Mutating a nanobody against a DUF4253 domain-containing protein

The starting design is a nanobody that rests against helices and an adjoining loop of its target, a DUF4253 domain-containing protein, using all three CDR loops and part of its framework. All structures, gains, losses and ties described here are computed rather than measured.

Target sequence: MGWQGPVNHHPPSPLSAMLRSWEDRFGVRVVRVGFDTLDVSVAAPPVTEEHALHVAAEHFAFCPDNVQQGPETLREYAKAIQGGNSWSFWWD

Starting nanobody: QVQLQESGGGLVQPGGSLRLSCAASGTTSVSLAMGWYRQAPGKERELVASITLDGIANYAESVEGRFTISRDNVKNTLYLQMNSLKPEDTAMYYCRDMLDNSWGQGTQVTVSS

A model of the two together, with the target as the first chain:
Amino acid sequence: MGWQGPVNHHPPSPLSAMLRSWEDRFGVRVVRVGFDTLDVSVAAPPVTEEHALHVAAEHFAFCPDNVQQGPETLREYAKAIQGGNSWSFWWD
Amino acid sequence: QVQLQESGGGLVQPGGSLRLSCAASGTTSVSLAMGWYRQAPGKERELVASITLDGIANYAESVEGRFTISRDNVKNTLYLQMNSLKPEDTAMYYCRDMLDNSWGQGTQVTVSS
Repeated sequence: MGWQGPVNHHPPSPLSAMLRSWEDRFGVRVVRVGFDTLDVSVAAPPVTEEHALHVAAEHFAFCPDNVQQGPETLREYAKAIQGGNSWSFWWD
Repeated sequence: QVQLQESGGGLVQPGGSLRLSCAASGTTSVSLAMGWYRQAPGKERELVASITLDGIANYAESVEGRFTISRDNVKNTLYLQMNSLKPEDTAMYYCRDMLDNSWGQGTQVTVSS
């Protein structure tokens, strides 16, 4: 394991399913694992606004703090990930 | 823009239950994610539970196992079933649309002996 963020709140089985889905859909690869952080590379990111909005909702389910502690809305969060090749997550 | 109206708050004894509702109007759009927040006097507003359009729910650790969030996308209504209520659950509860930062007016929940 070595990862603390999602485990600190509850078992990560739904979160593992989300990461697997992202690997399949977007070519996501884990790049760095910190105490409360996770950084991934994204080979094929969402490039349309509509697709990025749906992915933003998935990010919210995966890591609510990313939206709560940052841009505060899914619409603004989606702009930050649209076409982006890197996602970073932080759990408080 | 979207208008959110909470209902179902009230005074309840410890161990009791309440069901909160939040009706969305003023738009036909269904939000990709919604949440319930609460604010006790002198404290910051905190996320209690959230749910995505696909039904993926998250809960604050303090309410997990006791509260259940759900949504009816046809009626555009969000619910919070609150069981095993404790005095520390006393707060104003707010409904929020996460897409564009829309908030309801709040409904008071008071848990007291």

Residues are numbered sequentially along each chain, not by an antibody scheme. In CDR1, Leu32 lies against target Leu53 and His54, and Ala33 against target Phe60. In CDR2, Ser50 also meets that ring, Thr52 and Ile56 cover target Ala61, and Asn58 hydrogen bonds to that alanine's backbone. CDR3 runs along the target from Glu72 to Arg75, while framework residues Tyr37 and Leu47 contact target Gln68. Each candidate is made from, and compared with, the best design so far, called the template.

The first candidate combines Leu32 to Gly, Ile56 to Met and Asp100 to Asn, and the prediction is a large loss in affinity. No reliable pose emerges. Glycine removes the side chain that met target Leu53 and His54, methionine alters the cover over target Ala61, and asparagine lacks the charge for the salt bridge to target Arg75. Any of these could contribute.

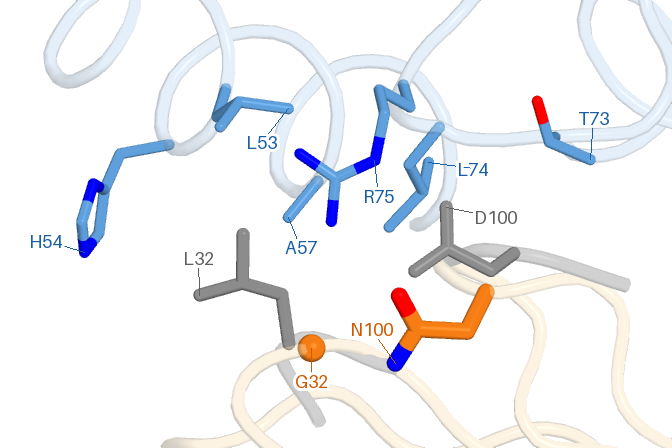
Leu32 to Gly and Asp100 to Asn on the template's pose near target Leu53, His54 and Arg75, with old side chains gray, new ones orange and target residues blue. Here and below, any dashes link polar atoms that lie close in one sampled model; some don't hold up in repeat predictions, and the text doesn't count them.

For Met98 to Asn with Asp100 to Gln, the model expects binding to fall sharply. Met98 lay against target Phe60 and Leu74, and Asp100 paired with target Arg75. The candidate cannot be placed confidently, but it plausibly gives up both hydrophobic packing and charge pairing.

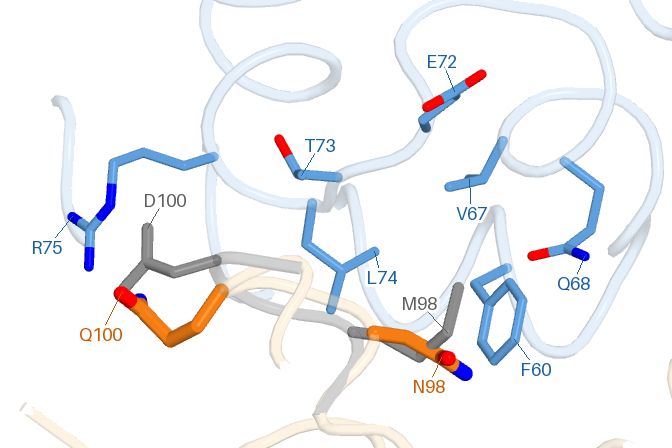
Met98 to Asn and Asp100 to Gln on the template's pose, near target Phe60, Leu74 and Arg75.

Under Leu99 to Phe, predicted affinity drops steeply. The leucine rested on target Arg75 and shared a backbone hydrogen bond with it. Phenylalanine yields no dependable pose, and since it is also hydrophobic, its larger, rigid shape is the likelier problem.

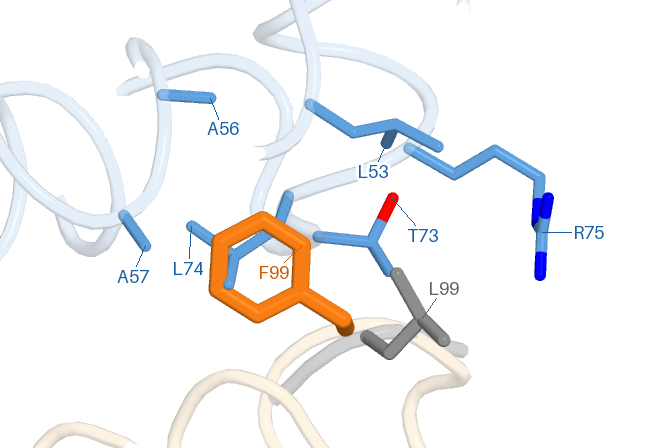
Leu99 to Phe on the template's pose, near target Leu53, Leu74 and Arg75.

With Ser50 to Lys and Asn58 to Arg, the computed binding outlook is strongly negative. The original residues sat close against target Phe60, Ala61 and Pro64. Two long, positive side chains may suit that nonpolar surface poorly, though there is no trustworthy pose to confirm it.

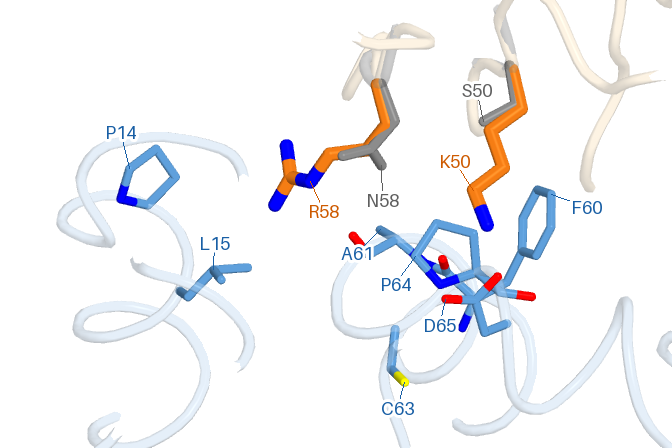
Ser50 to Lys and Asn58 to Arg on the template's pose, near target Phe60, Ala61 and Pro64.

The binder with Asn58 to Glu is predicted to be much weaker than the template. Asn58 touched target Pro64 and bonded to the backbone of target Ala61. The new pose is uncertain, but glutamate adds length and charge and cannot donate a hydrogen bond as the amide can, which may explain the loss.

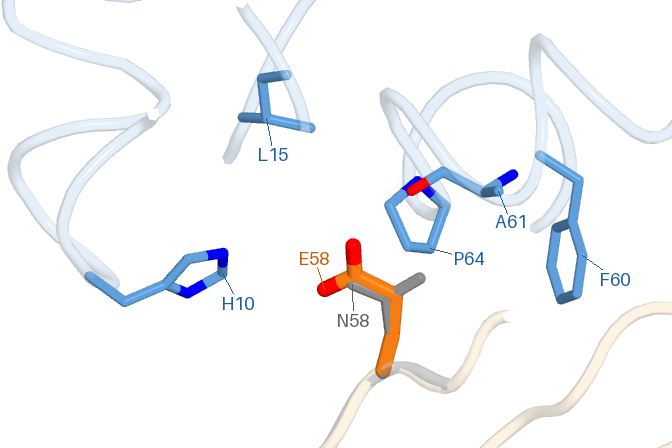
Asn58 to Glu on the template's pose, near target Ala61 and Pro64.

When Met98 to Arg is applied, modelled binding weakens greatly. The nanobody finds no convincing placement. This single mutation suggests that the patch formed by target Phe60 and Leu74 accepts methionine far more readily than a bulky charged group. The starting design remains the template.

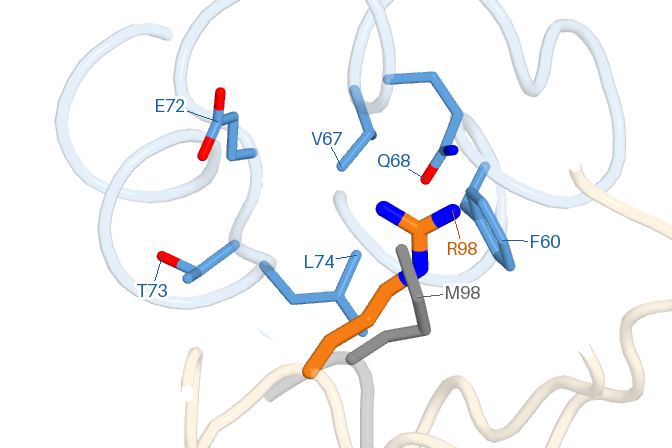
Met98 to Arg on the template's pose, near target Phe60 and Leu74.

The model's read on Leu99 to Val is a probable gain in affinity. Valine keeps the packing and backbone bond with target Arg75 and also reaches target Leu53 and Leu74, while binder Asp100 settles against the arginine. Binder Asn58 loses its hydrogen bond, and Met98 its packing against target Leu74. The compact, branched side chain seems to fit well enough to offset those losses, and this candidate becomes the template.

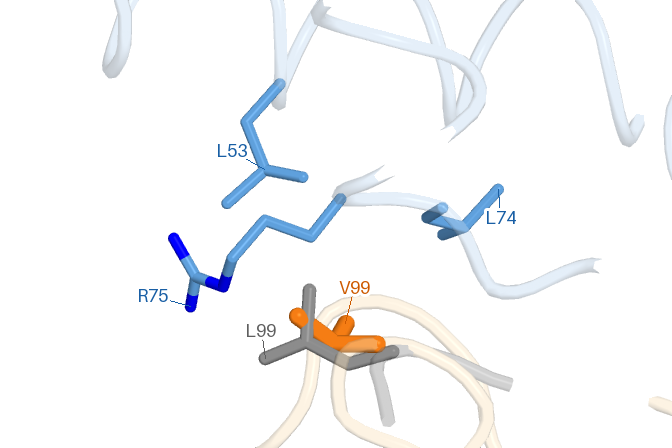
Leu99 to Val with target Leu53, Leu74 and Arg75.

For Ser50 to Trp with Met98 to Tyr, binding is expected to rise. Where serine met only target Phe60, tryptophan spreads across Phe60, Ala61 and Pro64. Tyr98 keeps the backbone bond to target Leu74 and lies against both that leucine and Phe60. Binder Leu47, Val99 and Asn101 lose their packing with target Gln68, Leu74 and Thr73, respectively. Broader aromatic cover of the nonpolar surface probably outweighs this, though neither mutation can be credited alone. Both are carried forward.

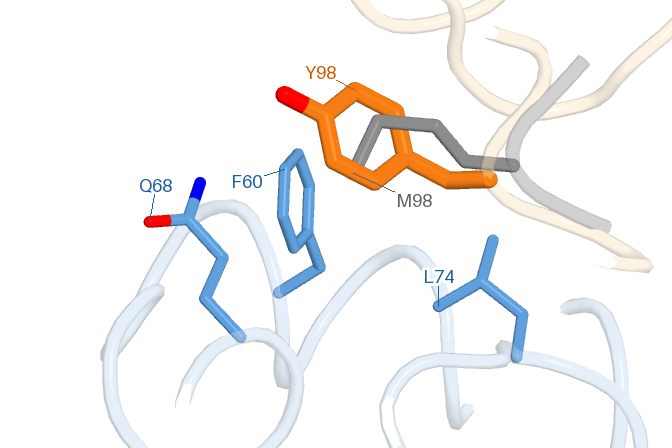
Met98 to Tyr with target Phe60, Gln68 and Leu74.

Under Trp50 to Tyr, Ile56 to Asn and Tyr98 to Phe, predicted affinity goes down. Tyr50 gains a hydrogen bond to the backbone of target Phe60 but no longer covers target Ala61. Asn56 and Phe98 keep their predecessors' contacts, and Asn101 regains target Thr73. Reduced nonpolar cover may matter, but the contacts do not clearly explain the decline.

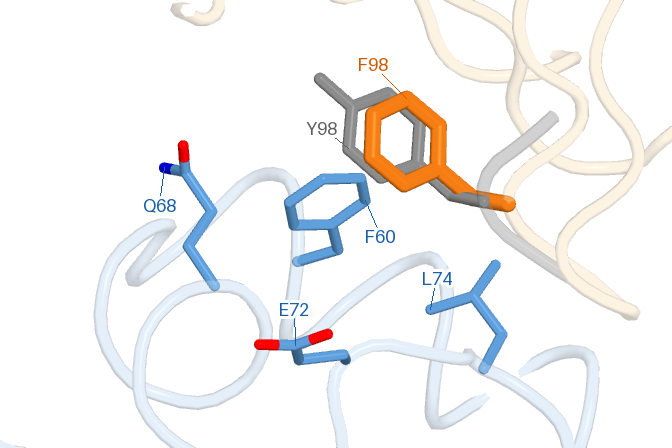
Tyr98 to Phe with target Phe60, Gln68 and Leu74.

With Arg96 to Asn, Tyr98 to Asn and Asn101 to Asp, the predicted outlook for binding is very poor. No pose is dependable. The candidate gives up the arginine that bonded to the backbone of target Glu72 and the ring against target Phe60 and Leu74. It may also bring a negative charge close to that glutamate.

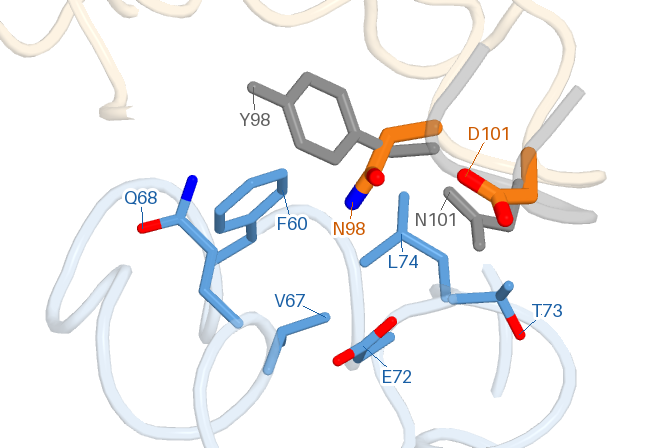
Tyr98 to Asn and Asn101 to Asp with target Phe60, Glu72, Thr73 and Leu74.

The binder with Arg96 to Leu and Tyr98 to Asn is computed to be far weaker than the template. Leu96 makes no lasting contact in place of the bond to target Glu72. Asn98 still touches target Leu74 and keeps their backbone bond, but loses target Phe60. Although Asn101 picks up target Thr73, the remaining contacts apparently cannot replace the two original side chains.

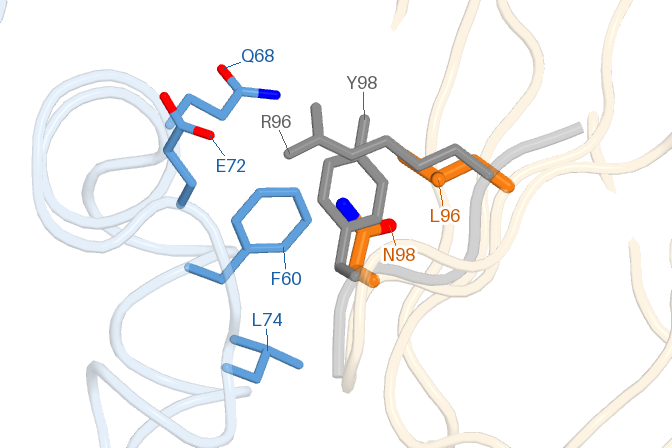
Arg96 to Leu and Tyr98 to Asn with target Phe60, Glu72 and Leu74.

When Leu32 to Glu and Tyr98 to Lys are applied, binding is expected to weaken. Glu32 gains a hydrogen bond to target His54 but loses target Ala57. Lys98 still lies along target Phe60 and Leu74, presumably using its carbon chain, and bonds to the backbone of target Glu72, while binder Arg96 loses its own bond there. Trp50 leaves target Pro64, and binder Asp54 comes near the like charge of target Glu58. The new hydrogen bonds seem not to cover these costs.

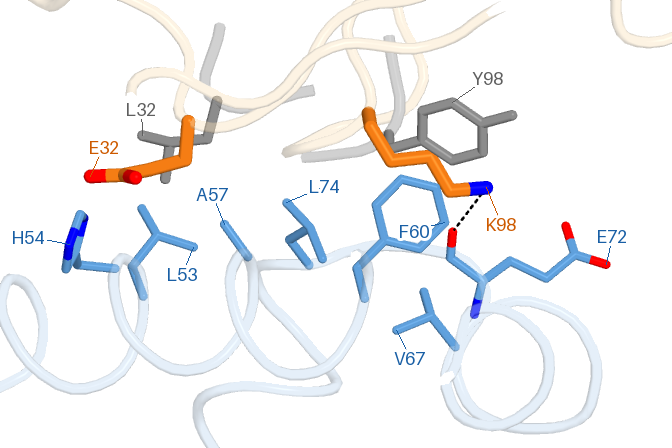
Leu32 to Glu and Tyr98 to Lys with target His54, Phe60, Glu72 and Leu74.

The prediction for Ala33 to Val, Val99 to Leu and Asn101 to Gln is a gain in affinity. Val33 extends alanine's contact with target Phe60 to Ala57 and Leu74. Where Asn101 only grazed the target loop, the longer glutamine hydrogen bonds to its Glu72 and rests on Thr73. Leu99 lies against target Leu53 and Arg75, keeping the backbone bond to Arg75 but not valine's to Leu74. All three mutations enter the template, although their joint result does not show that leucine itself beats valine.

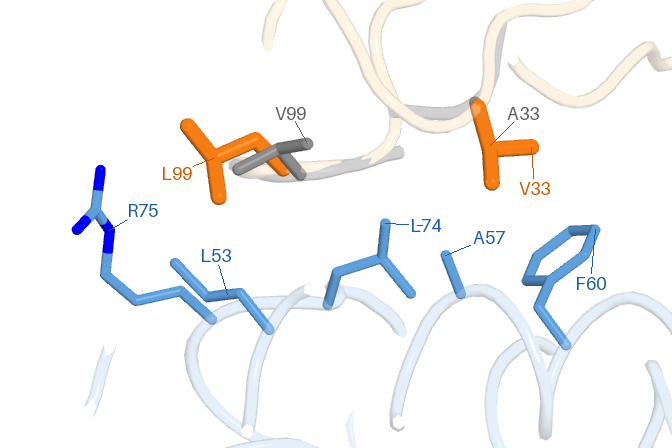
Ala33 to Val and Val99 to Leu with target Leu53, Ala57, Phe60, Leu74 and Arg75.

For Tyr98 to Met with Leu99 to Gly, the model expects a steep fall in binding. It cannot settle on a pose. Methionine lacks the tyrosine's ring and the hydroxyl suited to its hydrogen bond with target Gln68 in this template. Glycine offers no side chain to target Leu53 and Arg75 and may loosen the paired backbone.

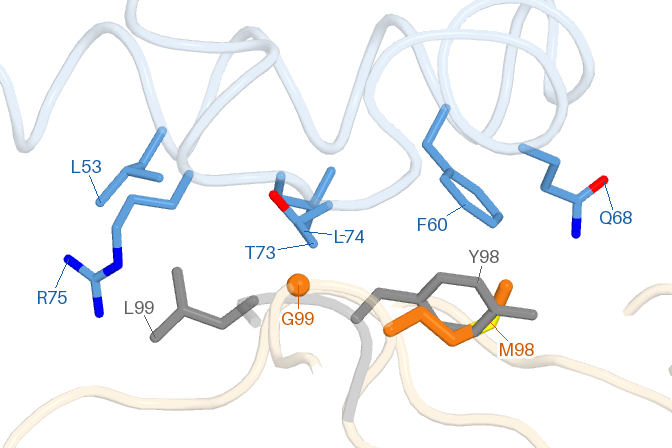
Tyr98 to Met and Leu99 to Gly on the template's pose, near target Leu53, Phe60, Gln68 and Arg75.

Under Tyr98 to Met, Leu99 to Ser and Asp100 to Trp, computed affinity goes far down. The placement is again unreliable. The ring against target Phe60, the leucine against target Leu53 and the charge opposite target Arg75 all disappear together, so their effects cannot be separated.

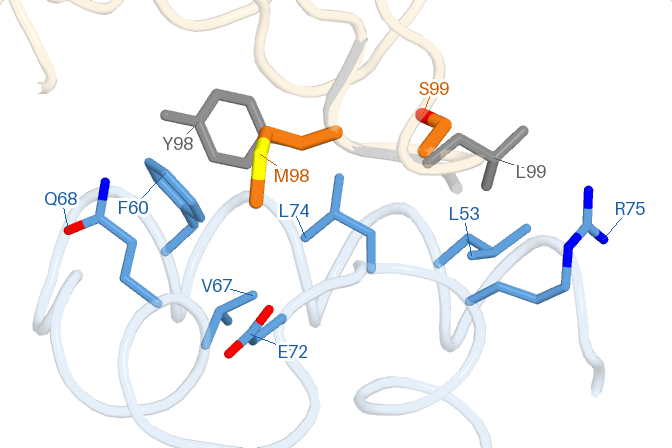
Tyr98 to Met and Leu99 to Ser on the template's pose, near target Leu53, Phe60 and Arg75.

With Arg96 to Leu, Asp100 to Pro and Gln101 to Arg, the modelled binding outlook is strongly negative. These mutations replace two hydrogen-bond partners of target Glu72 and the salt-bridge partner of target Arg75. Proline could also distort CDR3, but without a credible pose that remains a guess.

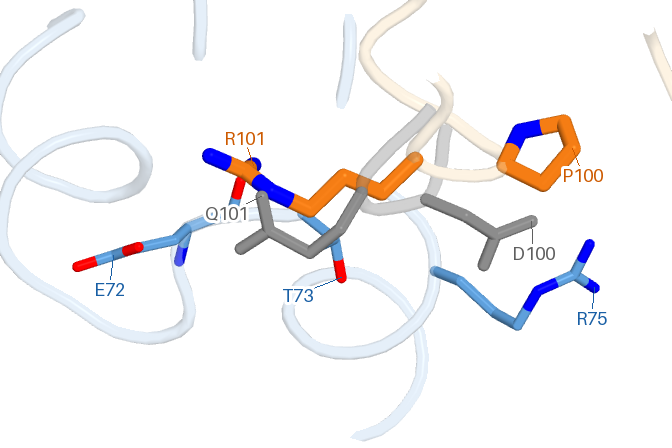
Asp100 to Pro and Gln101 to Arg on the template's pose, near target Glu72, Thr73 and Arg75.

The binder with Ser29 to Phe and Val30 to Pro is predicted to be comparable to the template. Neither original residue touched the target consistently. Phe29 now reaches target Glu50 while Pro30 stays out of steady contact, suggesting that this edge contributes little. Neither mutation is kept.

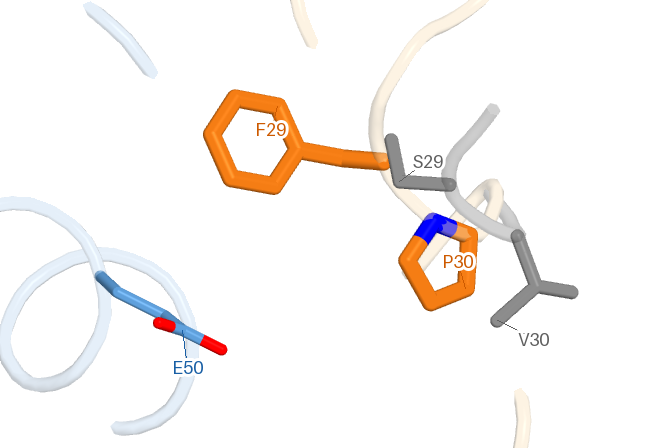
Ser29 to Phe and Val30 to Pro with target Glu50.

When Ile56 to Trp is applied, predicted binding stays about the same. Tryptophan retains the contact with target Ala61 and adds target Pro14. There appears to be room for a large ring but no clear reward, so the template keeps isoleucine.

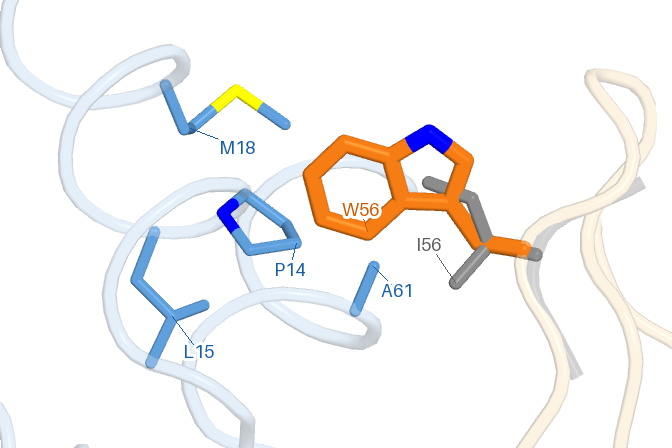
Ile56 to Trp with target Pro14 and Ala61.

The model's read on Leu32 to Tyr is a probable loss in affinity. Leucine nestled among target Leu53, His54 and Ala57, whereas tyrosine meets target His51, His54 and Glu58, and the nanobody sits differently. The larger ring may not fit the nonpolar site that leucine occupied.

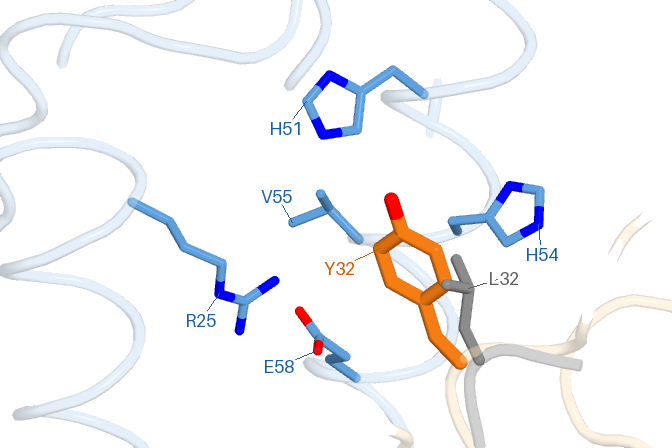
Leu32 to Tyr, with the template laid onto the new pose, near target His51, His54 and Glu58.

The best design overall carries Ala33 to Val, Ser50 to Trp, Met98 to Tyr and Asn101 to Gln, with position 99 back at its original leucine. It is predicted to bind far better than the starting design, with moderate confidence in the modelled interface.

Final nanobody: QVQLQESGGGLVQPGGSLRLSCAASGTTSVSLVMGWYRQAPGKERELVAWITLDGIANYAESVEGRFTISRDNVKNTLYLQMNSLKPEDTAMYYCRDYLDQSWGQGTQVTVSS

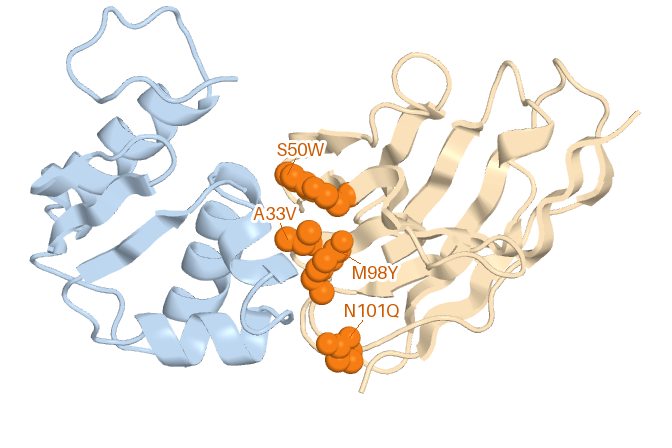
The whole final complex, with the target pale blue, the binder pale orange and side chains that differ from the start as orange spheres.

For this target, the predictions favor a binder that covers the nonpolar surface around target Phe60, here with Val33, Trp50 and Tyr98, though each arrives alongside other mutations. Near target Leu53 they favor aliphatic side chains, with leucine at binder position 32 and leucine or valine at 99. The favored CDR3 pairs its backbone at 98 and 99 with target Leu74 and Arg75, offers Arg96 and Gln101 as hydrogen-bond partners for target Glu72, and sets Asp100 opposite target Arg75. Binder positions 29, 30 and 56 appear to allow some freedom.

Single mutations argue against aromatic rings at binder positions 32 and 99, glutamate at 58 and arginine at 98. Combined mutations suggest also avoiding charged or small polar replacements for the aromatic residues at 50 and 98, and changes that strip CDR3 of its packing, hydrogen bonds or salt bridge.